# Varying a minibinder against a Streptomyces peptidyl-prolyl isomerase

Our target was a peptidyl-prolyl cis-trans isomerase from Streptomyces.

Target sequence: MNEQPAKPEITIPEGDAPTELTTRDLVEGDGPEARPGRVVQVHYVGAAFASGREFDSSWEQNRPFKFAVGGGKAIKGLDRGVRGMKPGGRREIIVPPRLGYGKQSPSHLIPPGSTLVFVVDLLTVVGP

Starting binder: MKVIVDKELNHIEIEVESKKEGERVLKIALKELRKNGIEIESVDTLPILFKGRASAAIVIRGKRKGEEYYVSIIYPTD

Co-folded model of the target and the binder:
């Protein structure tokens, strides 16, 4: 039986939102590291820290997000937060507004100035 | 094109299939917001993640009688 990880539930940490990018490994991965210059594929789920409500996920369409680390395609907090992850890993990444969407509100679920909580599963790493 | 206006939430989200459709919807949304007395404060396009795709959101922020209004037009960029 080939078990795949299930979509994680996001649990908002108690207390005030961290003011700096904060990461916590929930599952350790193995293999090549996600680092600048490498291409990664991730599954993610994101929620607003203040409300705990999910605003986006790659899981429902089974569509991993693919990006070059350091390539400017992911929001800054996600790009920085995945660094050092290895395939099979799962990491909680708490993104302060300046590394996320700032004062913009691209969704009614993301008020201006939101701290974002992502749980990211690193699926693949390719590159030098 | 599908445009849904919810005056009670002051935030409208519109998914379109292309940048061209998004630009057309932007023109319509601006016209409708101004017609309803909403002063446009900004129109910004920002990269976002949306359902596992690299996407863009055109975010219109407006104001009327001290209340803020948002329209977000989302299209894929990959």
């Amino acid at each position: 039986m080939n078990e795949q990880p299930a979509k994680p539930e996001i649990t908002i940490p108690e207390g005030d939102a961290p003011t700096e990018l904060t990461t916590r490994d929930l599952v350790e991965g193995d293999g090549p590291e996600a680092r600048p210059g490498r291409v990664v594929q991730v599954h993610y789920v994101g929620a607003a820290f203040a409300s705990g409500r999910e605003f986006d996920s790659s899981w429902e369409q089974n569509r991993p997000f693919k990006f070059a680390v350091g390539g400017g395609k992911a929001i800054k907090g996600l790009d920085r937060g995945v660094r050092g992850m290895k395939p099979g890993g799962r990491r909680e990444i708490i993104v302060p507004p300046r590394l996320g969407y700032g004062k913009q509100s691209p969704s009614h679920l993301i008020p201006p100035g939101s701290t974002l909580v992502f749980v990211v599963d690193l699926l693949t790493v390719v590159g030098p | 094109m599908k445009v849904i206006v919810d005056k009670e939430l002051n935030h409208i989200e519109i998914e379109v299939e292309s940048k061209k459709e998004g630009e057309r919807v932007l023109k319509i949304a601006l016209k409708e917001l101004r017609k309803n007395g909403i002063e446009i404060e900004s129109v910004d396009t920002l990269p976002i993640l949306f359902k596992g795709r690299a996407s863009a959101a055109i975010v219109i922020r407006g104001k009327r009688k001290g209340e803020e209004y948002y329209v977000s037009i989302i299209y894929p960029t990959d």

Every structure and outcome here came from computation, not from experiment.

## 1. H11L and G52V

Let's begin with H11L and G52V, which together were about neutral for predicted binding. On the binder's second strand, leucine still lay against target S107 and H108 but lost histidine's hydrogen bond. In a binder loop, V52 switched its backbone hydrogen bond from target Y44 to D56 and touched S58 and R63. Gains and losses may have cancelled. The starting design remained the parent, the best design so far.

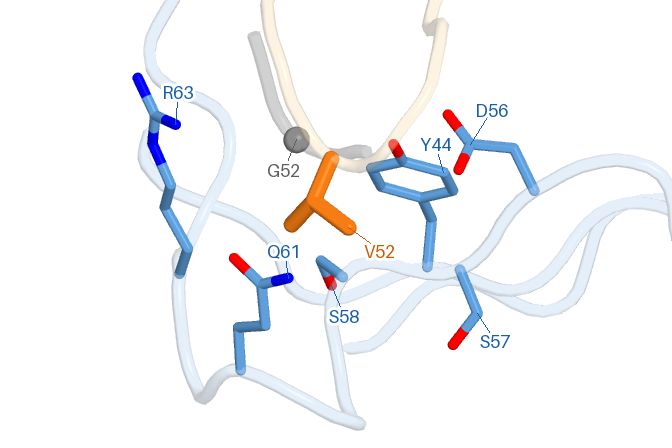
G52V, with the old residue in gray, the new in orange, and target residues including Y44, D56, S58 and R63 in blue. Here and below, any dashes link polar atoms that lie close in one sampled model; only those that persist from model to model count as bonds in the text.

## 2. H11K and F50Y

Carrying H11K and F50Y, this candidate was predicted to bind much like the parent. Lysine kept only the contact with target H108, while tyrosine grazed target Y44 and D56 without F50's backbone hydrogen bond. Binder E13 also lost hydrogen bonds to target S107 and H108, so those seemed dispensable here.

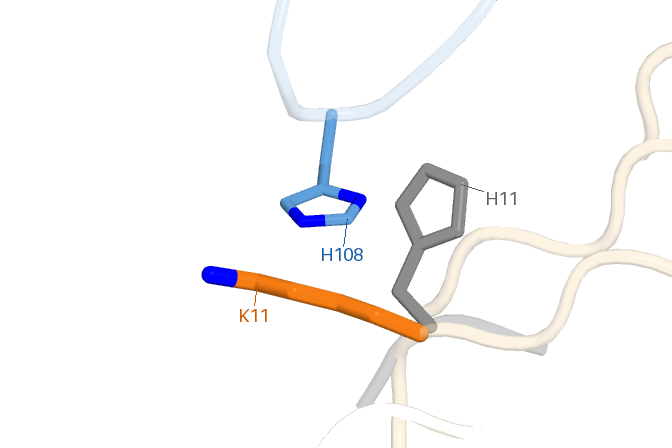
H11K beside target H108, with the old binder laid onto the new pose.

## 3. H11N, V59Q and Y70L

Predicted affinity following H11N, V59Q and Y70L was essentially unchanged. The smaller N11 and L70 gave up contacts with target S107 and S105, respectively. Glutamine, however, brought an amide that valine lacks, and its hydrogen bonds to the backbone of target S105 and P106 may have compensated.

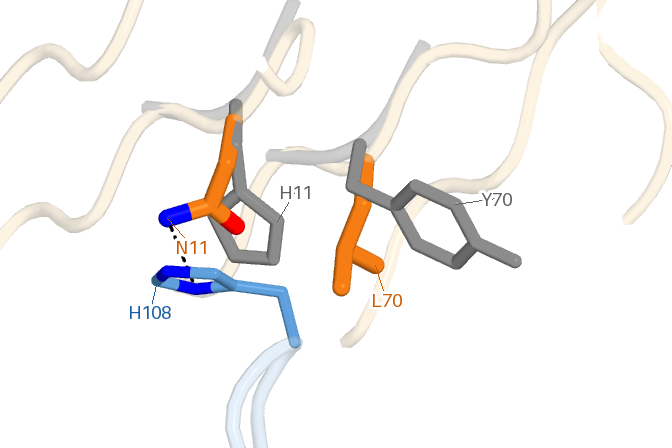
H11N and Y70L near target H108, with the old binder superimposed on the new pose.

## 4. K51E and G52V

When K51E and G52V were modeled, the complex was greatly destabilized. In the parent, these loop residues made backbone hydrogen bonds to target Y44, D56 and R63, but this candidate could not be placed reliably. Recall that G52V was tolerated in candidate 1. That cast suspicion on the charge reversal near the target's acidic D56, or on the combination.

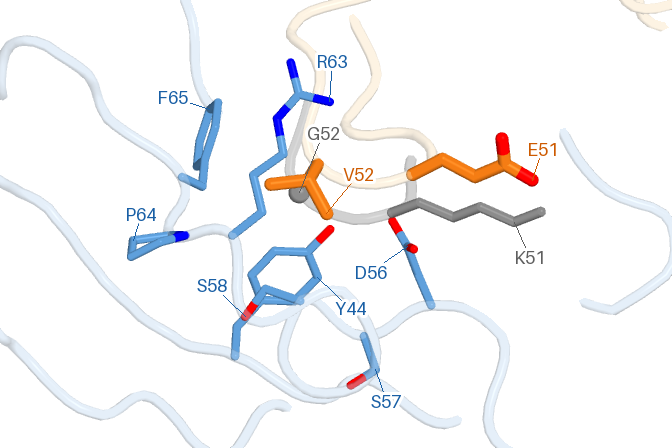
K51E and G52V among target residues including Y44, D56 and R63.

## 5. P47L, G52K and S72V

With P47L, G52K and S72V, the binder ranked far below the parent in predicted binding. P47 had only grazed target Y101, whereas G52 had hydrogen-bonded to target Y44, and S72 to the backbone of target S105 and P106. Valine has no hydroxyl for that job, but without a dependable pose the cause stayed open.

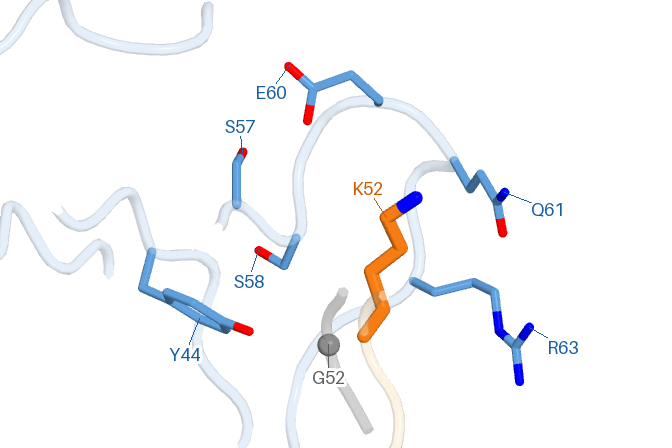
G52K with target residues including Y44, S58, E60 and R63.

## 6. I48V and A57M

The I48V and A57M changes hurt predicted binding badly. I48 had spanned target Y101 and P106, and the shorter valine reached only Y101. Methionine pressed against target P106, which alanine had scarcely met. Perhaps a long, flexible side chain from the neighboring strand was a poor substitute for isoleucine's fit.

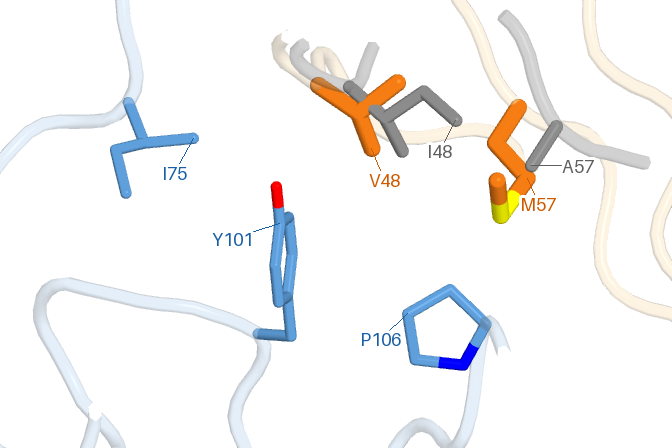
I48V and A57M with target I75, Y101 and P106.

## 7. H11F and A57M

Carrying H11F and A57M, the candidate was expected to be a far weaker binder than the parent. No trustworthy pose emerged to show what became of H11's contacts with target S107 and H108. Position 11 had tolerated other residues, while A57M had now accompanied two large losses, hinting at limited room beside target P106.

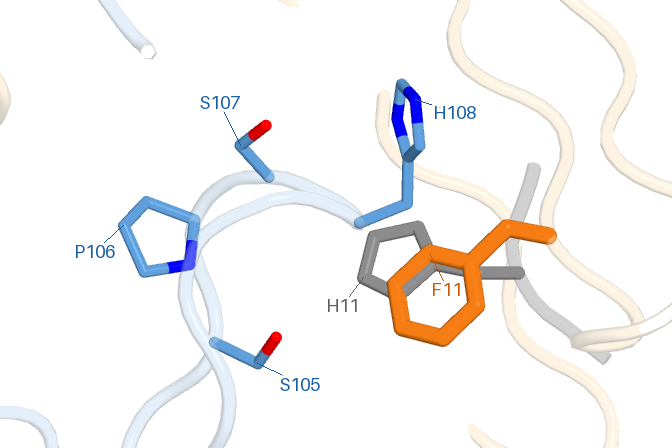
H11F beside target S105, P106, S107 and H108.

## 8. F50R and A54I

Predicted affinity following F50R and A54I turned out higher, and this candidate became the parent. Alanine had hardly reached target F65, whereas isoleucine rested against both that ring and target K73. Arginine only skimmed the target and lost F50's backbone bond to target D56, though binder K51 gained one to target Y44. Added hydrophobic contact was a plausible explanation, but neither change was tested alone.

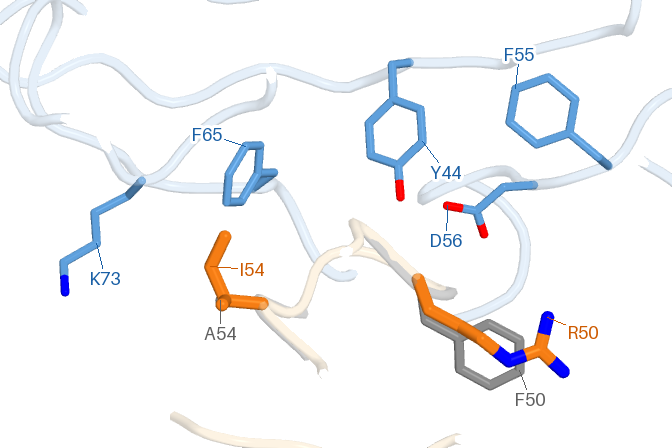
F50R and A54I with target Y44, F55, D56, F65 and K73.

## 9. K51E and G52V

When K51E and G52V were modeled on the new parent, the complex was again strongly destabilized. This time we had contacts to inspect. E51 lost lysine's contact with target Q61 and its backbone bond to target Y44, and binder L49 lost its bond to target Y101. Valine added contacts with target S58, Q61, R63 and F65, so touching more of the target was evidently not enough.

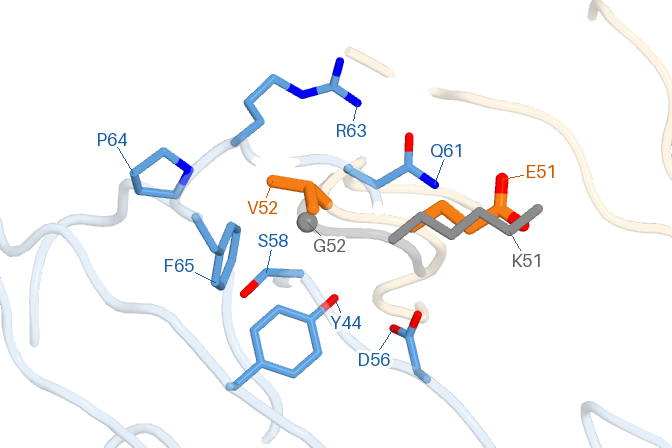
K51E and G52V with target residues including Y44, Q61, R63 and F65.

## 10. H11L and L46E

With H11L and L46E, predicted binding fell far below the parent's, and the binder's placement became uncertain. H11 had touched target S105, S107 and H108, and L46 had leaned on target Y101 and Q104. Since H11L was tolerated earlier, the likelier problem was putting a carboxylate where a hydrophobic side chain had met an aromatic ring.

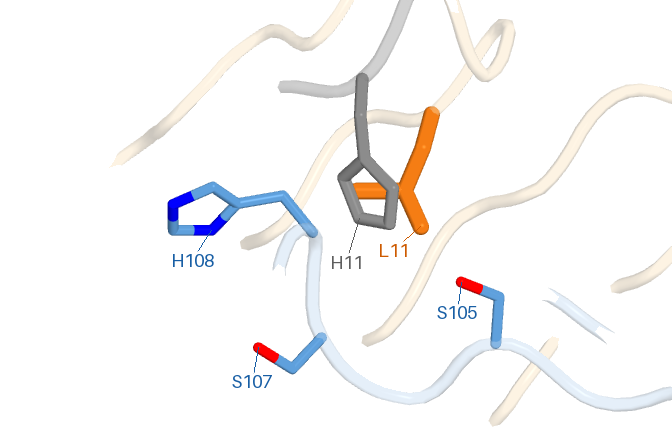
H11L beside target S105, S107 and H108.

## 11. D6G, L9I and D44K

The D6G, L9I and D44K changes sharply hurt predicted binding. Glycine removed D6's hydrogen bond to target H108, and lysine gave up D44's bond to target Q104. Isoleucine, like the leucine before it, made only glancing contact. Losing both polar attachments may have outweighed a new salt bridge between binder E8 and target R53.

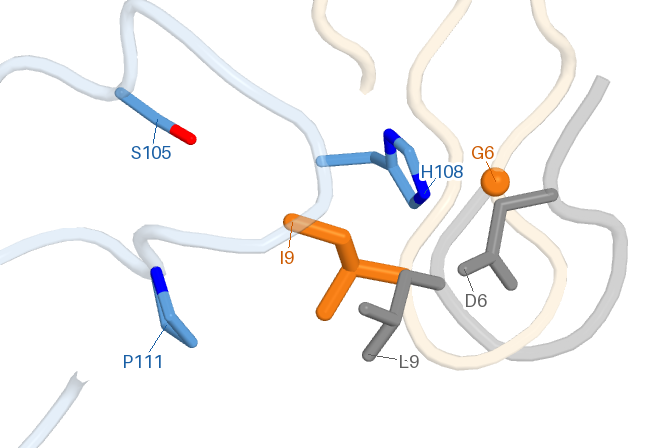
L9I and D6G with target S105, H108 and P111.

## 12. E13Y and L49I

Carrying E13Y and L49I, the binder was predicted to be weaker than the parent. Tyrosine exchanged glutamate's hydrogen bonds to target S107 and H108 for one to S105, while binder D6 and H11 lost contacts with that same target loop. I49 preserved leucine's contacts with target Y44, F65 and Y101, so the bulky tyrosine disturbing its neighbors seemed the better guess.

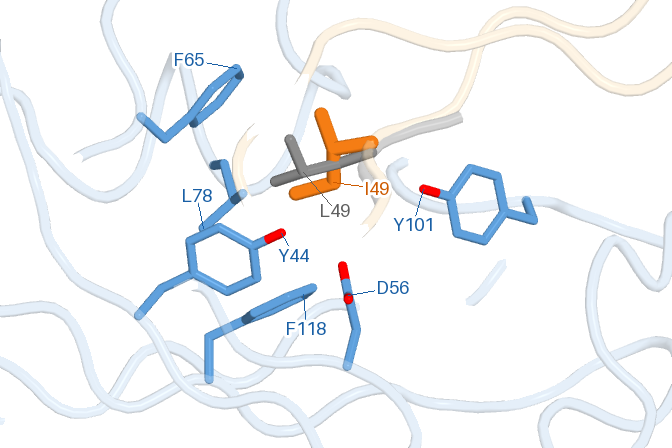
L49I among target residues including Y44, F65 and Y101.

## 13. L9R and R50F

Computed affinity following L9R and R50F came out higher, and both changes were carried forward. Position 50 returned to phenylalanine and still only brushed the target. L9 had grazed target H108, and its replacement sat near the target's R53, a pairing of like charges that is normally unfavorable. These contacts did not explain the gain.

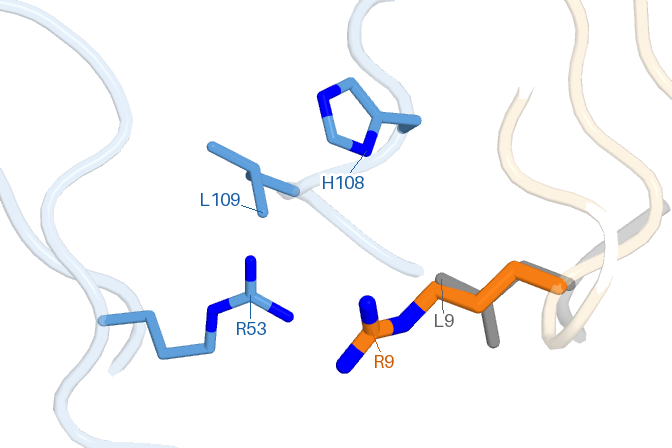
L9R with target R53, H108 and L109.

## 14. K51E, R53W and Y70S

When K51E, R53W and Y70S were modeled, the complex became much less stable. Tryptophan kept the contact with target R63 and removed a charge repulsion there. But E51 lost its hold on target Q61 and R63, and the small S70 lost tyrosine's contacts with target S105 and P112. Notice that K51E had now accompanied a large loss without G52V.

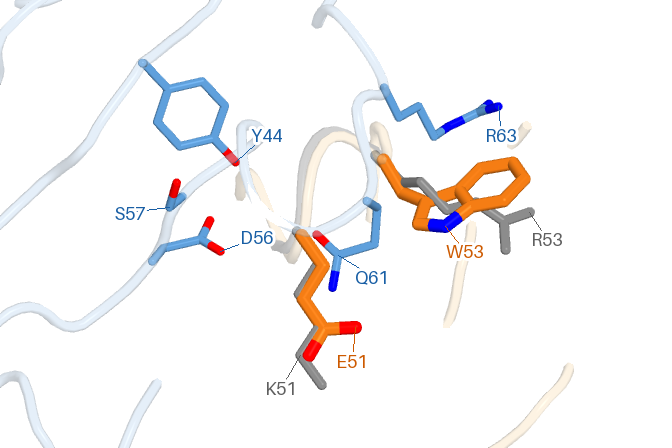
K51E and R53W with target residues including D56, Q61 and R63.

## 15. I4Q and D6T

With I4Q and D6T, the candidate ranked below the parent in predicted binding. Both original residues, on the binder's first strand, had rested against target H108, and D6 had hydrogen-bonded to it. Neither replacement kept a consistent contact, which suggested that this strand's grip on the histidine was useful.

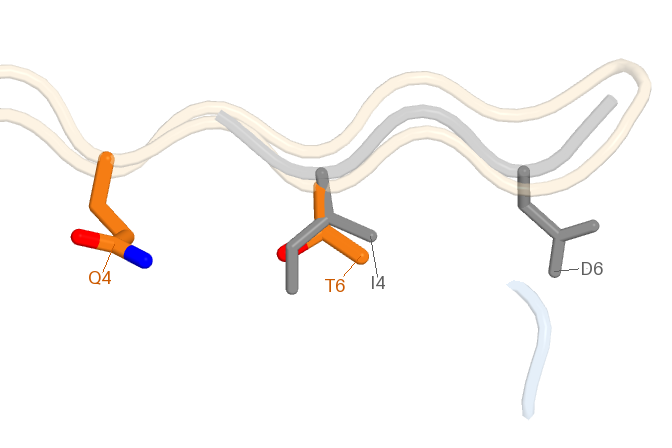
D6T and I4Q, with the old binder laid onto the new pose and no target residue near enough to draw.

## 16. R53K and I74E

The R53K and I74E changes hurt predicted binding severely. Lysine still touched target R63, and position 74 remained at the fringe of target P106, although binder A57 lost its contact with that proline and binder D6 its hydrogen bond to target H108. A charge beside the proline may have been costly, but the contacts hardly accounted for so large a drop.

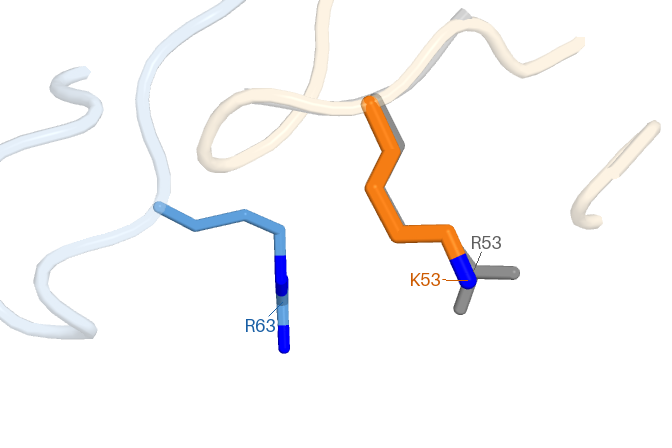
R53K beside target R63.

## 17. I4Q, G52Q and S72H

Carrying I4Q, G52Q and S72H, the binder was predicted to be much weaker than the parent and found no convincing pose. The original residues had engaged target H108, Y44 and P106, respectively. Histidine might have been too large for serine's place, and glutamine might have strained the glycine's loop, but we could not separate these effects.

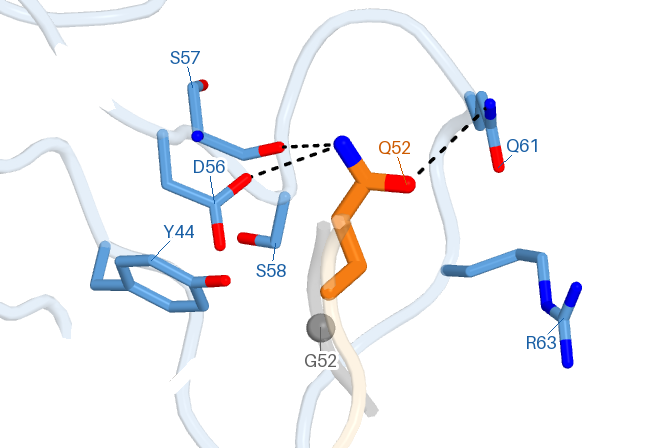
G52Q with target residues including Y44, D56 and R63.

## 18. L46V, L49P and I54A

Predicted affinity following L46V, L49P and I54A turned out higher, making this candidate the parent. V46 kept target Y101 but released Q104, and A54 kept target F65 but released K73. Proline held leucine's place against target Y44 and F65, though, having no amide hydrogen, it lost the backbone bond to target Y101. Meanwhile, binder P47 gained contacts with target K73 and I75. Together, the smaller side chains may have let this stretch settle more snugly.

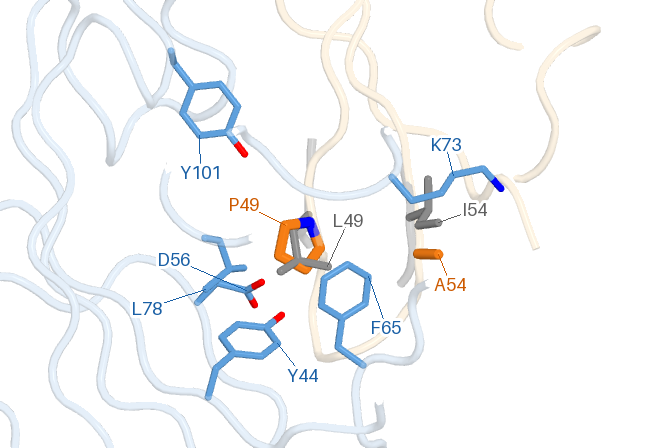
L49P and I54A with target residues including Y44, F65, K73 and Y101.

## 19. V46F and S72D

When V46F and S72D were modeled, the complex was heavily destabilized. Phenylalanine reached beyond target Y101 to Q104 and P106, and aspartate moved serine's hydrogen bond from the backbone of target P106 to S107. Binder P47 lost its contact with target I75 and a backbone bond to target Y101. Extra bulk, the new charge, or both may have unseated that strand.

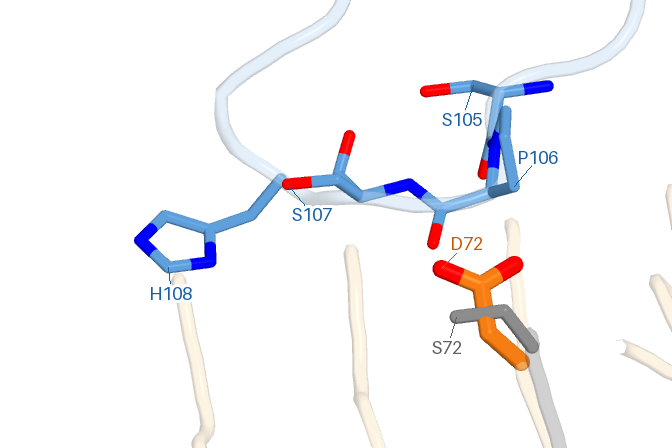
S72D beside target S105, P106, S107 and H108.

## What this target wants from a binder

The best design was candidate 18, which ranked far above the start in predicted binding. Positions 50 and 54 had reverted, leaving L9R, L46V and L49P as the net changes.

Final binder: MKVIVDKERNHIEIEVESKKEGERVLKIALKELRKNGIEIESVDTVPIPFKGRASAAIVIRGKRKGEEYYVSIIYPTD

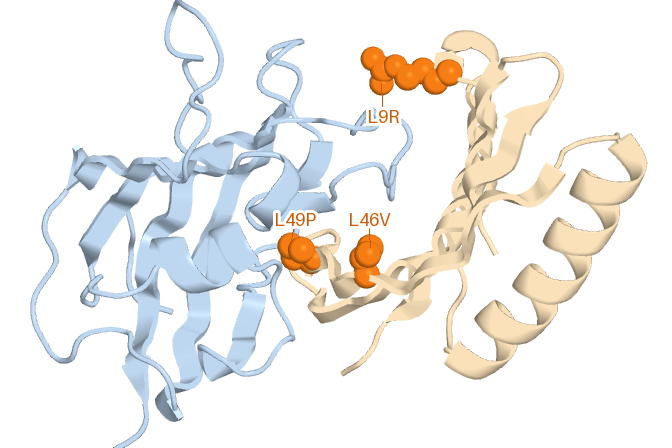
The whole final complex, with the target in pale blue, the binder in pale orange, and side chains that differ from the start as orange spheres.

So what should we take away? Changes always came in groups, so each preference is an inference. The predictions favored compact hydrophobic side chains on the binder's third strand: V46 and I48 against target Y101, P47 against target K73 and I75, and P49 against target Y44 and F65. They also favored keeping binder K51 and G52, whose backbone bonded to target Y44, D56 and R63.

Along the target loop from Q104 to H108, the favored binder offered nonpolar contact through I4, I48, A57 and V59, and hydrogen bonds through R9, E13, D44 and a small S72, with D6 also touching target H108. Binder position 11 was more forgiving, accepting leucine, lysine or asparagine in some combinations.

The predictions argued against acidic residues at binder positions 46, 51, 72 and 74, against added bulk at 13, 57 and 72, and against stripping away the first strand's contacts with target H108.